# Editing a minibinder against a bacterial dehydratase

The target was a bacterial 3-hydroxyacyl-[acyl-carrier-protein] dehydratase.

Target sequence: MAAKFDPIYKIGAYEIQQYQQNRYPLLFLDVVEEVIPGEYVRAKKNFTYDEWFFPAHFADEPNVPGFIQMEILAQTFIMTFLSMPEHKGKKTAFLNVDNLRFRRKLEPGDTLIIEARLKSFRRGVAQGHVEATVDGEFALSADLKIGLPDIMREFVPGEK

Starting binder: SEEMDRAFEQIRGEVISFLKMFIKQAKKKGNKKAVKEFKAILKQAKKVPTGNFKEMRRLILAMIEARARSQ

All structures and binding changes here were computed, not measured, and reflect how a structure prediction model judged each variant's interface.

## Trial 1

The binder's edits were Glu37 to Gln, away from the interface; Arg57 to His, where arginine salt-bridged target Glu71 and touched Phe94; and Arg67 to Trp, against target Trp52. Of the two designs, the variant was the better predicted binder, and it became the current lead.

His57 hydrogen-bonded to Glu71 and kept Phe94, while Trp67 covered target Pro25 as well as Trp52. The broad ring plausibly suited that nonpolar patch, though no edit was tested alone.

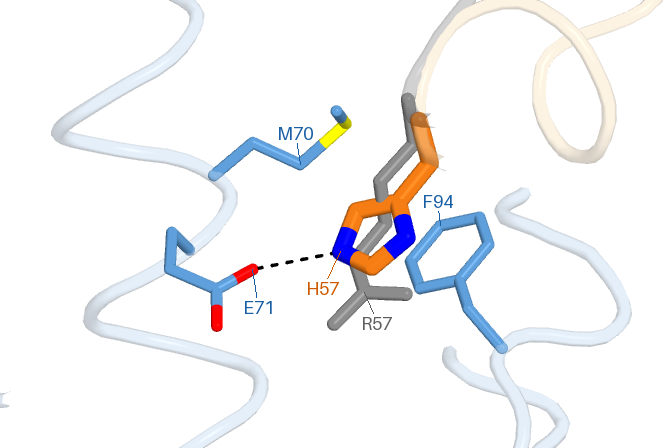
Arg57 to His, with the old side chain gray, the new one orange, and target Met70, Glu71 and Phe94 blue. Only one of the repeated predictions is pictured each time, with dashes for its possible hydrogen bonds; the text follows the consensus of the predictions, so the two can differ.

## Trial 2

His57 to Arg and Trp67 to Arg undid two edits, alongside Leu61 to Ile against target Leu26. Carrying these, the binder was predicted to attach far less firmly.

The salt bridge returned and Ile61 kept Leu26, but Arg67 only grazed target Trp52, and binder Ile11 lost target Met70. Thinner nonpolar packing may have been responsible.

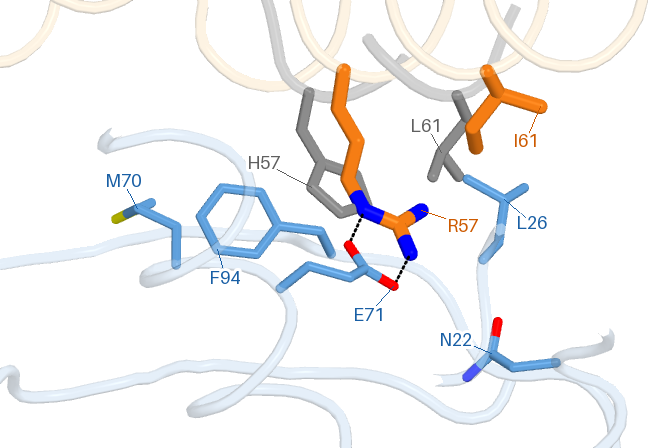
His57 to Arg and Leu61 to Ile, near target Asn22, Leu26, Met70, Glu71 and Phe94.

## Trial 3

Glu14 to Val replaced a side chain hydrogen-bonded to the backbone of target Gly66 and Phe67. With it came Lys54 to Ile and Ile60 to Val, against target Leu95 and Phe67 respectively. I'd call this set a heavy loser for predicted binding.

All three still touched the target, but valine's side chain cannot make those hydrogen bonds, and binder Ile11 lost much of its packing. Both losses probably mattered.

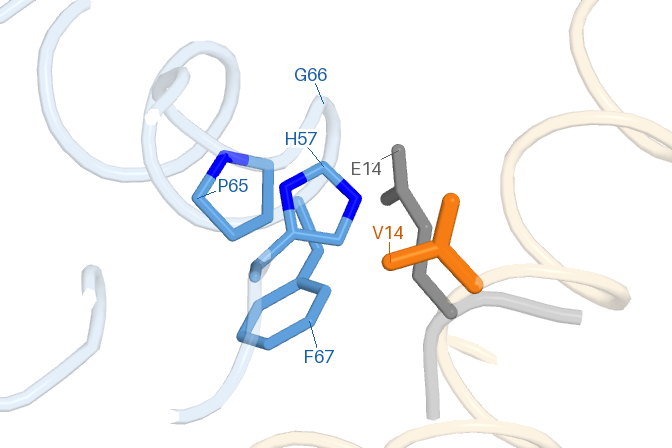
Glu14 to Val beside target His57, Pro65, Gly66 and Phe67.

## Trial 4

Lys54 to Tyr, against target Leu95, was paired with Ile64 to Val, against target Pro25, Leu26 and Trp52. Predicted affinity rose, making this the current lead.

Both new residues kept those partners, while binder Leu61 and Glu65 let go of Leu26. The contacts did not explain the gain.

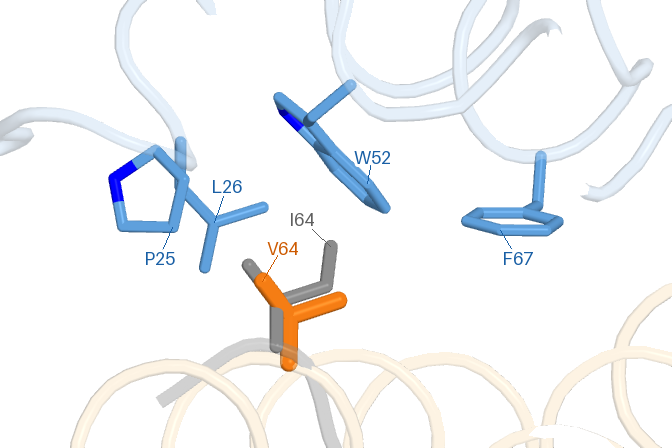
Ile64 to Val among target Pro25, Leu26, Trp52 and Phe67.

## Trial 5

Ile11 to Asp changed a residue nestled among target Gly66, Phe67, Met70 and Phe102, while Val64 to Glu changed one on the Trp52 patch. Of the two designs, the current lead was by far the better predicted binder.

Asp11 retained only Phe67, and Glu64 only target Leu26. Burying a charge is costly, which likely made both poor fits for these greasy surfaces.

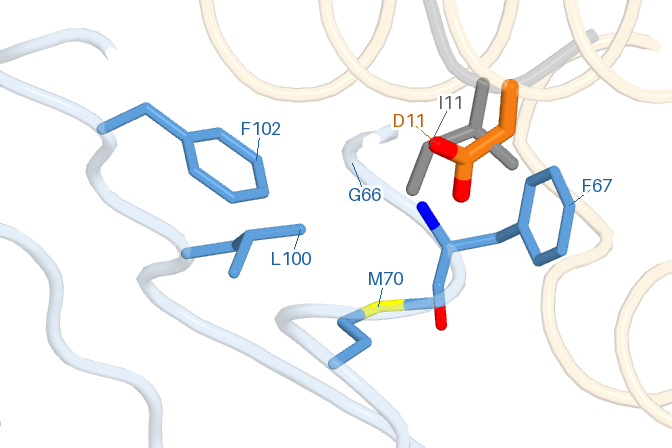
Ile11 to Asp among target Gly66, Phe67, Met70, Leu100 and Phe102.

## Trial 6

Gln10 to Asn shortened a residue resting on target Phe102, and Val15 to Leu enlarged one grazing target Phe67. With both, the binder was expected to hold much less firmly.

Neither new residue made a lasting contact, binder Ile11 lost Phe102, and binder Glu3 lost its salt bridge to target Arg103. The first helix may have loosened.

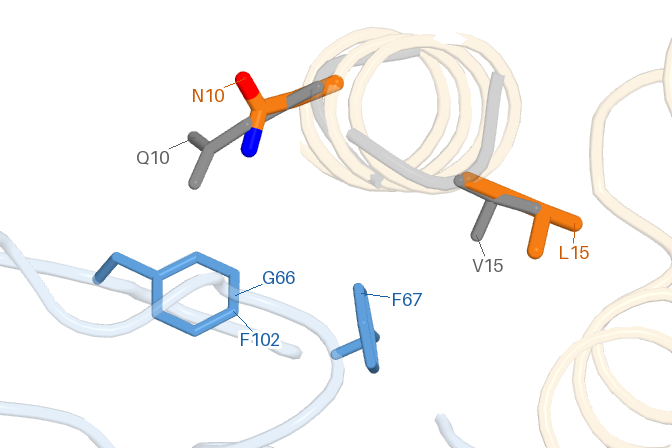
Gln10 to Asn and Val15 to Leu, near target Gly66, Phe67 and Phe102.

## Trial 7

Met4 to Asn replaced a residue lying along target Asp98, Asn99 and Leu100, and came with His57 to Arg beside target Glu71. I'd call the pair neutral for predicted binding, so the current lead stayed.

Asn4 hydrogen-bonded to the backbone of Asn99 and Leu100, and Arg57 salt-bridged Glu71. Both edits may have been harmless, or one may have offset the other.

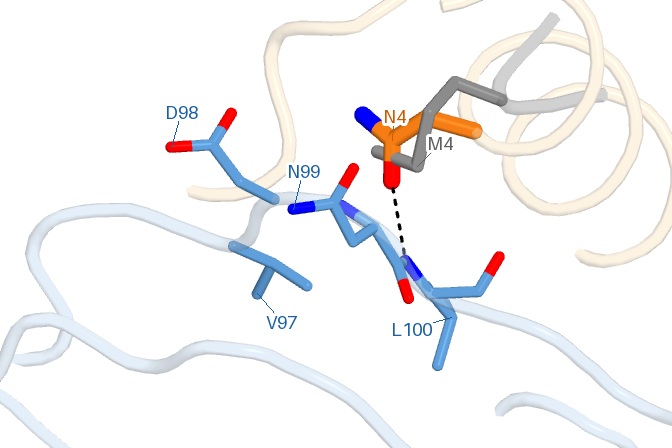
Met4 to Asn along target Val97, Asp98, Asn99 and Leu100.

## Trial 8

Tyr54 to Lys, His57 to Arg and Val64 to Ile restored the starting residues facing target Leu95, Glu71 and Trp52 respectively. Modelled affinity fell sharply.

Lys54 only brushed the target, while Arg57 formed its salt bridge and Ile64 kept valine's partners. These modest shifts hardly accounted for so large a drop.

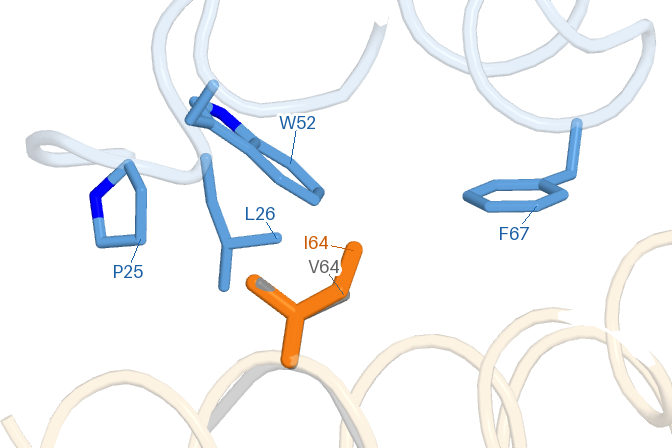
Val64 to Ile among target Pro25, Leu26, Trp52 and Phe67.

## Trial 9

Met4 to Thr, beside target Asn99, accompanied Glu14 to Ile, at the backbone of target Gly66 and Phe67. Between variant and current lead, the prediction strongly favored the lead.

Thr4 traded its packing for a hydrogen bond to the Asn99 backbone. Ile14 touched target His57 and Phe67 without glutamate's hydrogen bonds, again suggesting that nonpolar contact was a poor substitute.

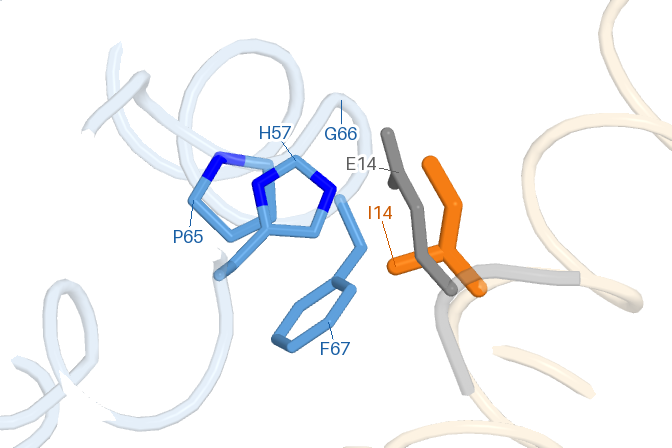
Glu14 to Ile beside target His57, Pro65, Gly66 and Phe67.

## Trial 10

Glu14 to Leu replaced the same backbone-binding glutamate, and Trp67 to Val the ring on target Pro25 and Trp52. This binder was predicted to attach far more weakly.

It could not be placed reliably, so its contacts were unknown. Removing a polar anchor and an aromatic contact together was a plausible cause.

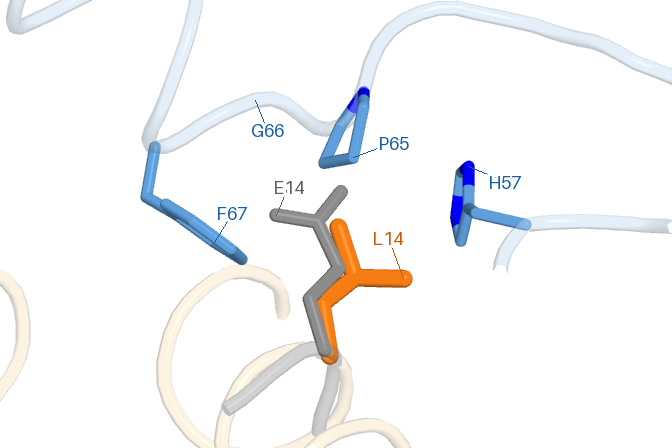
Glu14 to Leu, with target His57, Pro65, Gly66 and Phe67.

## Trial 11

Ile11 to Val trimmed the residue between target Phe67 and Phe102, and Phe53 to Gly removed a binder ring touching target Met70, Val97 and Leu100. I'd call this a loser for modelled binding.

Val11 no longer reached target Gly66 or Met70, and Gly53 made only glancing contact. The smaller residues probably left this hydrophobic region underfilled.

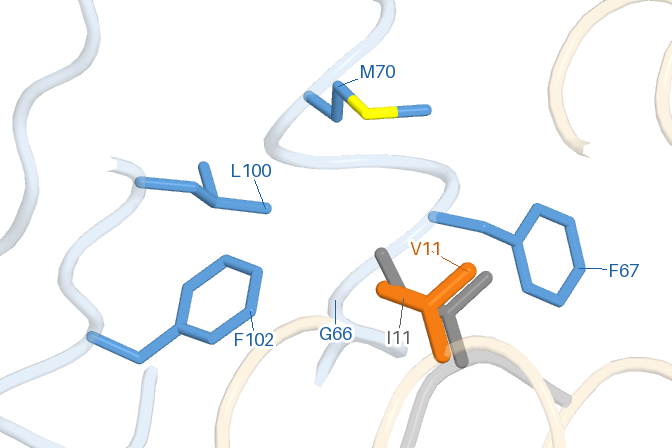
Ile11 to Val among target Gly66, Phe67, Met70, Leu100 and Phe102.

## Trial 12

Leu42 to Lys, off the interface in the binder's second helix, joined His57 to Arg, facing target Glu71 and Phe94. Predicted affinity dropped steeply.

Arg57 left both partners and merely skimmed target Tyr24 and Pro25, indicating a shifted pose. Lys42 might have disturbed the binder's own packing, but the contacts could not establish that.

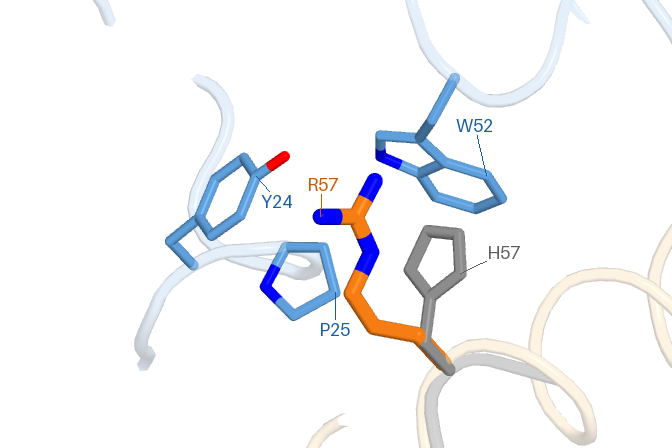
His57 to Arg near target Tyr24, Pro25 and Trp52, with the old binder overlaid on the new pose.

## Trial 13

Met4 to Asn, Tyr54 to Lys and His57 to Arg changed residues touching target Asn99, Leu95 and Glu71 respectively. Neither design was clearly the better predicted binder, and the current lead remained.

Asn4 again bonded to the target backbone, Lys54 touched Leu95, and Arg57 salt-bridged Glu71. Only Lys54 distinguished this from trial 7, suggesting that tyrosine mattered little in this setting.

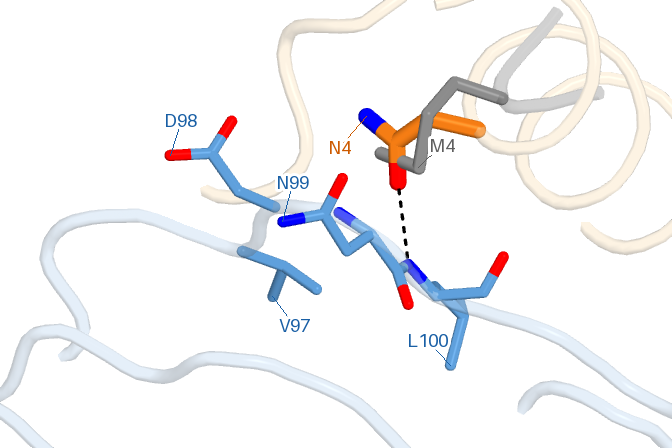
Met4 to Asn beside target Val97, Asp98, Asn99 and Leu100.

## Trial 14

Glu14 to Asp, Ile60 to Gln and Met63 to Lys all altered residues touching target Phe67. Carrying them, the binder was expected to grip far less firmly.

All still reached Phe67. Asp14 hydrogen-bonded to target His57 and the Gly66 backbone, but missed the Phe67 backbone. Its shorter reach, or the more polar surroundings of the ring, could explain the loss.

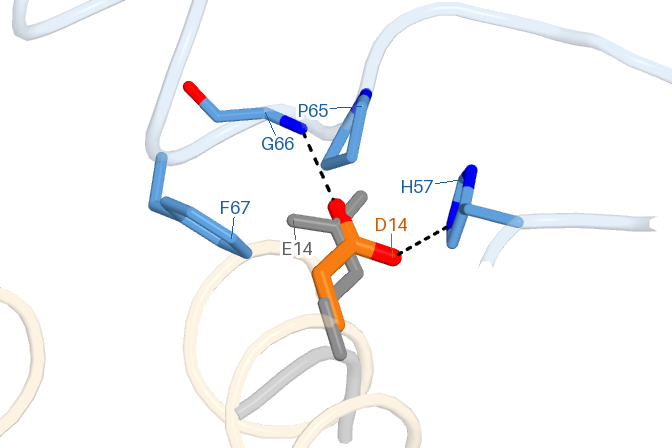
Glu14 to Asp beside target His57, Pro65, Gly66 and Phe67.

## Trial 15

Gln10 to Asn, against target Phe102, was combined with Glu14 to Ile, at the backbone of target Gly66 and Phe67. I'd call the pair a major loser for predicted binding.

No dependable pose emerged to explain it, although each edit had accompanied lost contacts in an earlier trial.

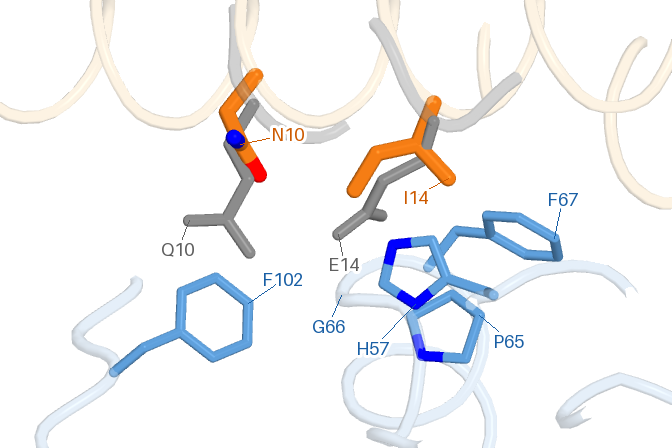
Glu14 to Ile and Gln10 to Asn, with target His57, Pro65, Gly66, Phe67 and Phe102.

## Trial 16

Glu3 to Asp shortened the salt-bridge partner of target Arg103, alongside Met21 to Leu against target Ala56 and Val64 to Arg on the Trp52 patch. Computed affinity fell.

Asp3 lost the bridge, while Leu21 kept Ala56. Arg64 bonded to target Asn22 and Glu71 but abandoned Pro25 and Trp52, and the new polar links apparently did not repay the losses.

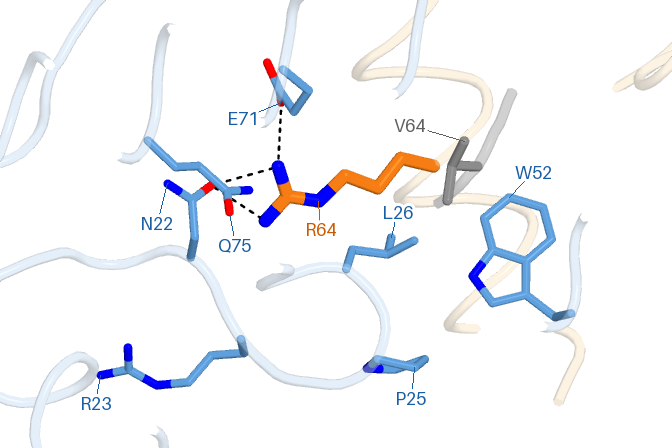
Val64 to Arg near target Asn22, Pro25, Leu26, Trp52 and Glu71.

## What this target wants

The best design came from trial 4 and was predicted to bind far better than the start. It carried Glu37 to Gln, Lys54 to Tyr, Arg57 to His, Ile64 to Val and Arg67 to Trp.

Final binder: SEEMDRAFEQIRGEVISFLKMFIKQAKKKGNKKAVKQFKAILKQAKKVPTGNFYEMHRLILAMVEAWARSQ

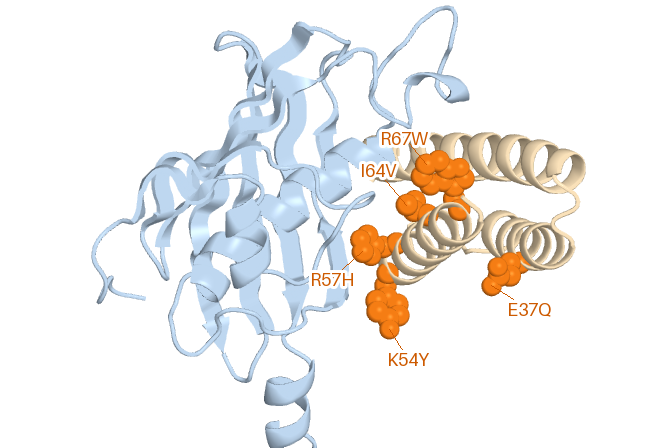
The final complex, with the target pale blue, the binder pale orange and the changed side chains as orange spheres.

Because edits came in groups, preferences at single positions remain inferences. The predictions favored hydrophobic cover around target Phe67 and Met70, supplied by binder Ile11, Phe53, Ile60, Met63 and the unedited Phe18. On the target's Pro25, Leu26 and Trp52 patch, they favored a compact Val64 and an aromatic Trp67.

Among the binder's polar residues, Glu14 stood out for reaching the backbone of target Gly66 and Phe67, and every variant replacing it fared far worse. Length also seemed useful at Gln10 and Glu3. His57 suited target Glu71, with arginine keeping pace only alongside Asn4.

The predictions argued against charges at binder positions 11 and 64, against shrinking Ile11 and Phe53 together, and against assuming that an extra salt bridge makes a better interface.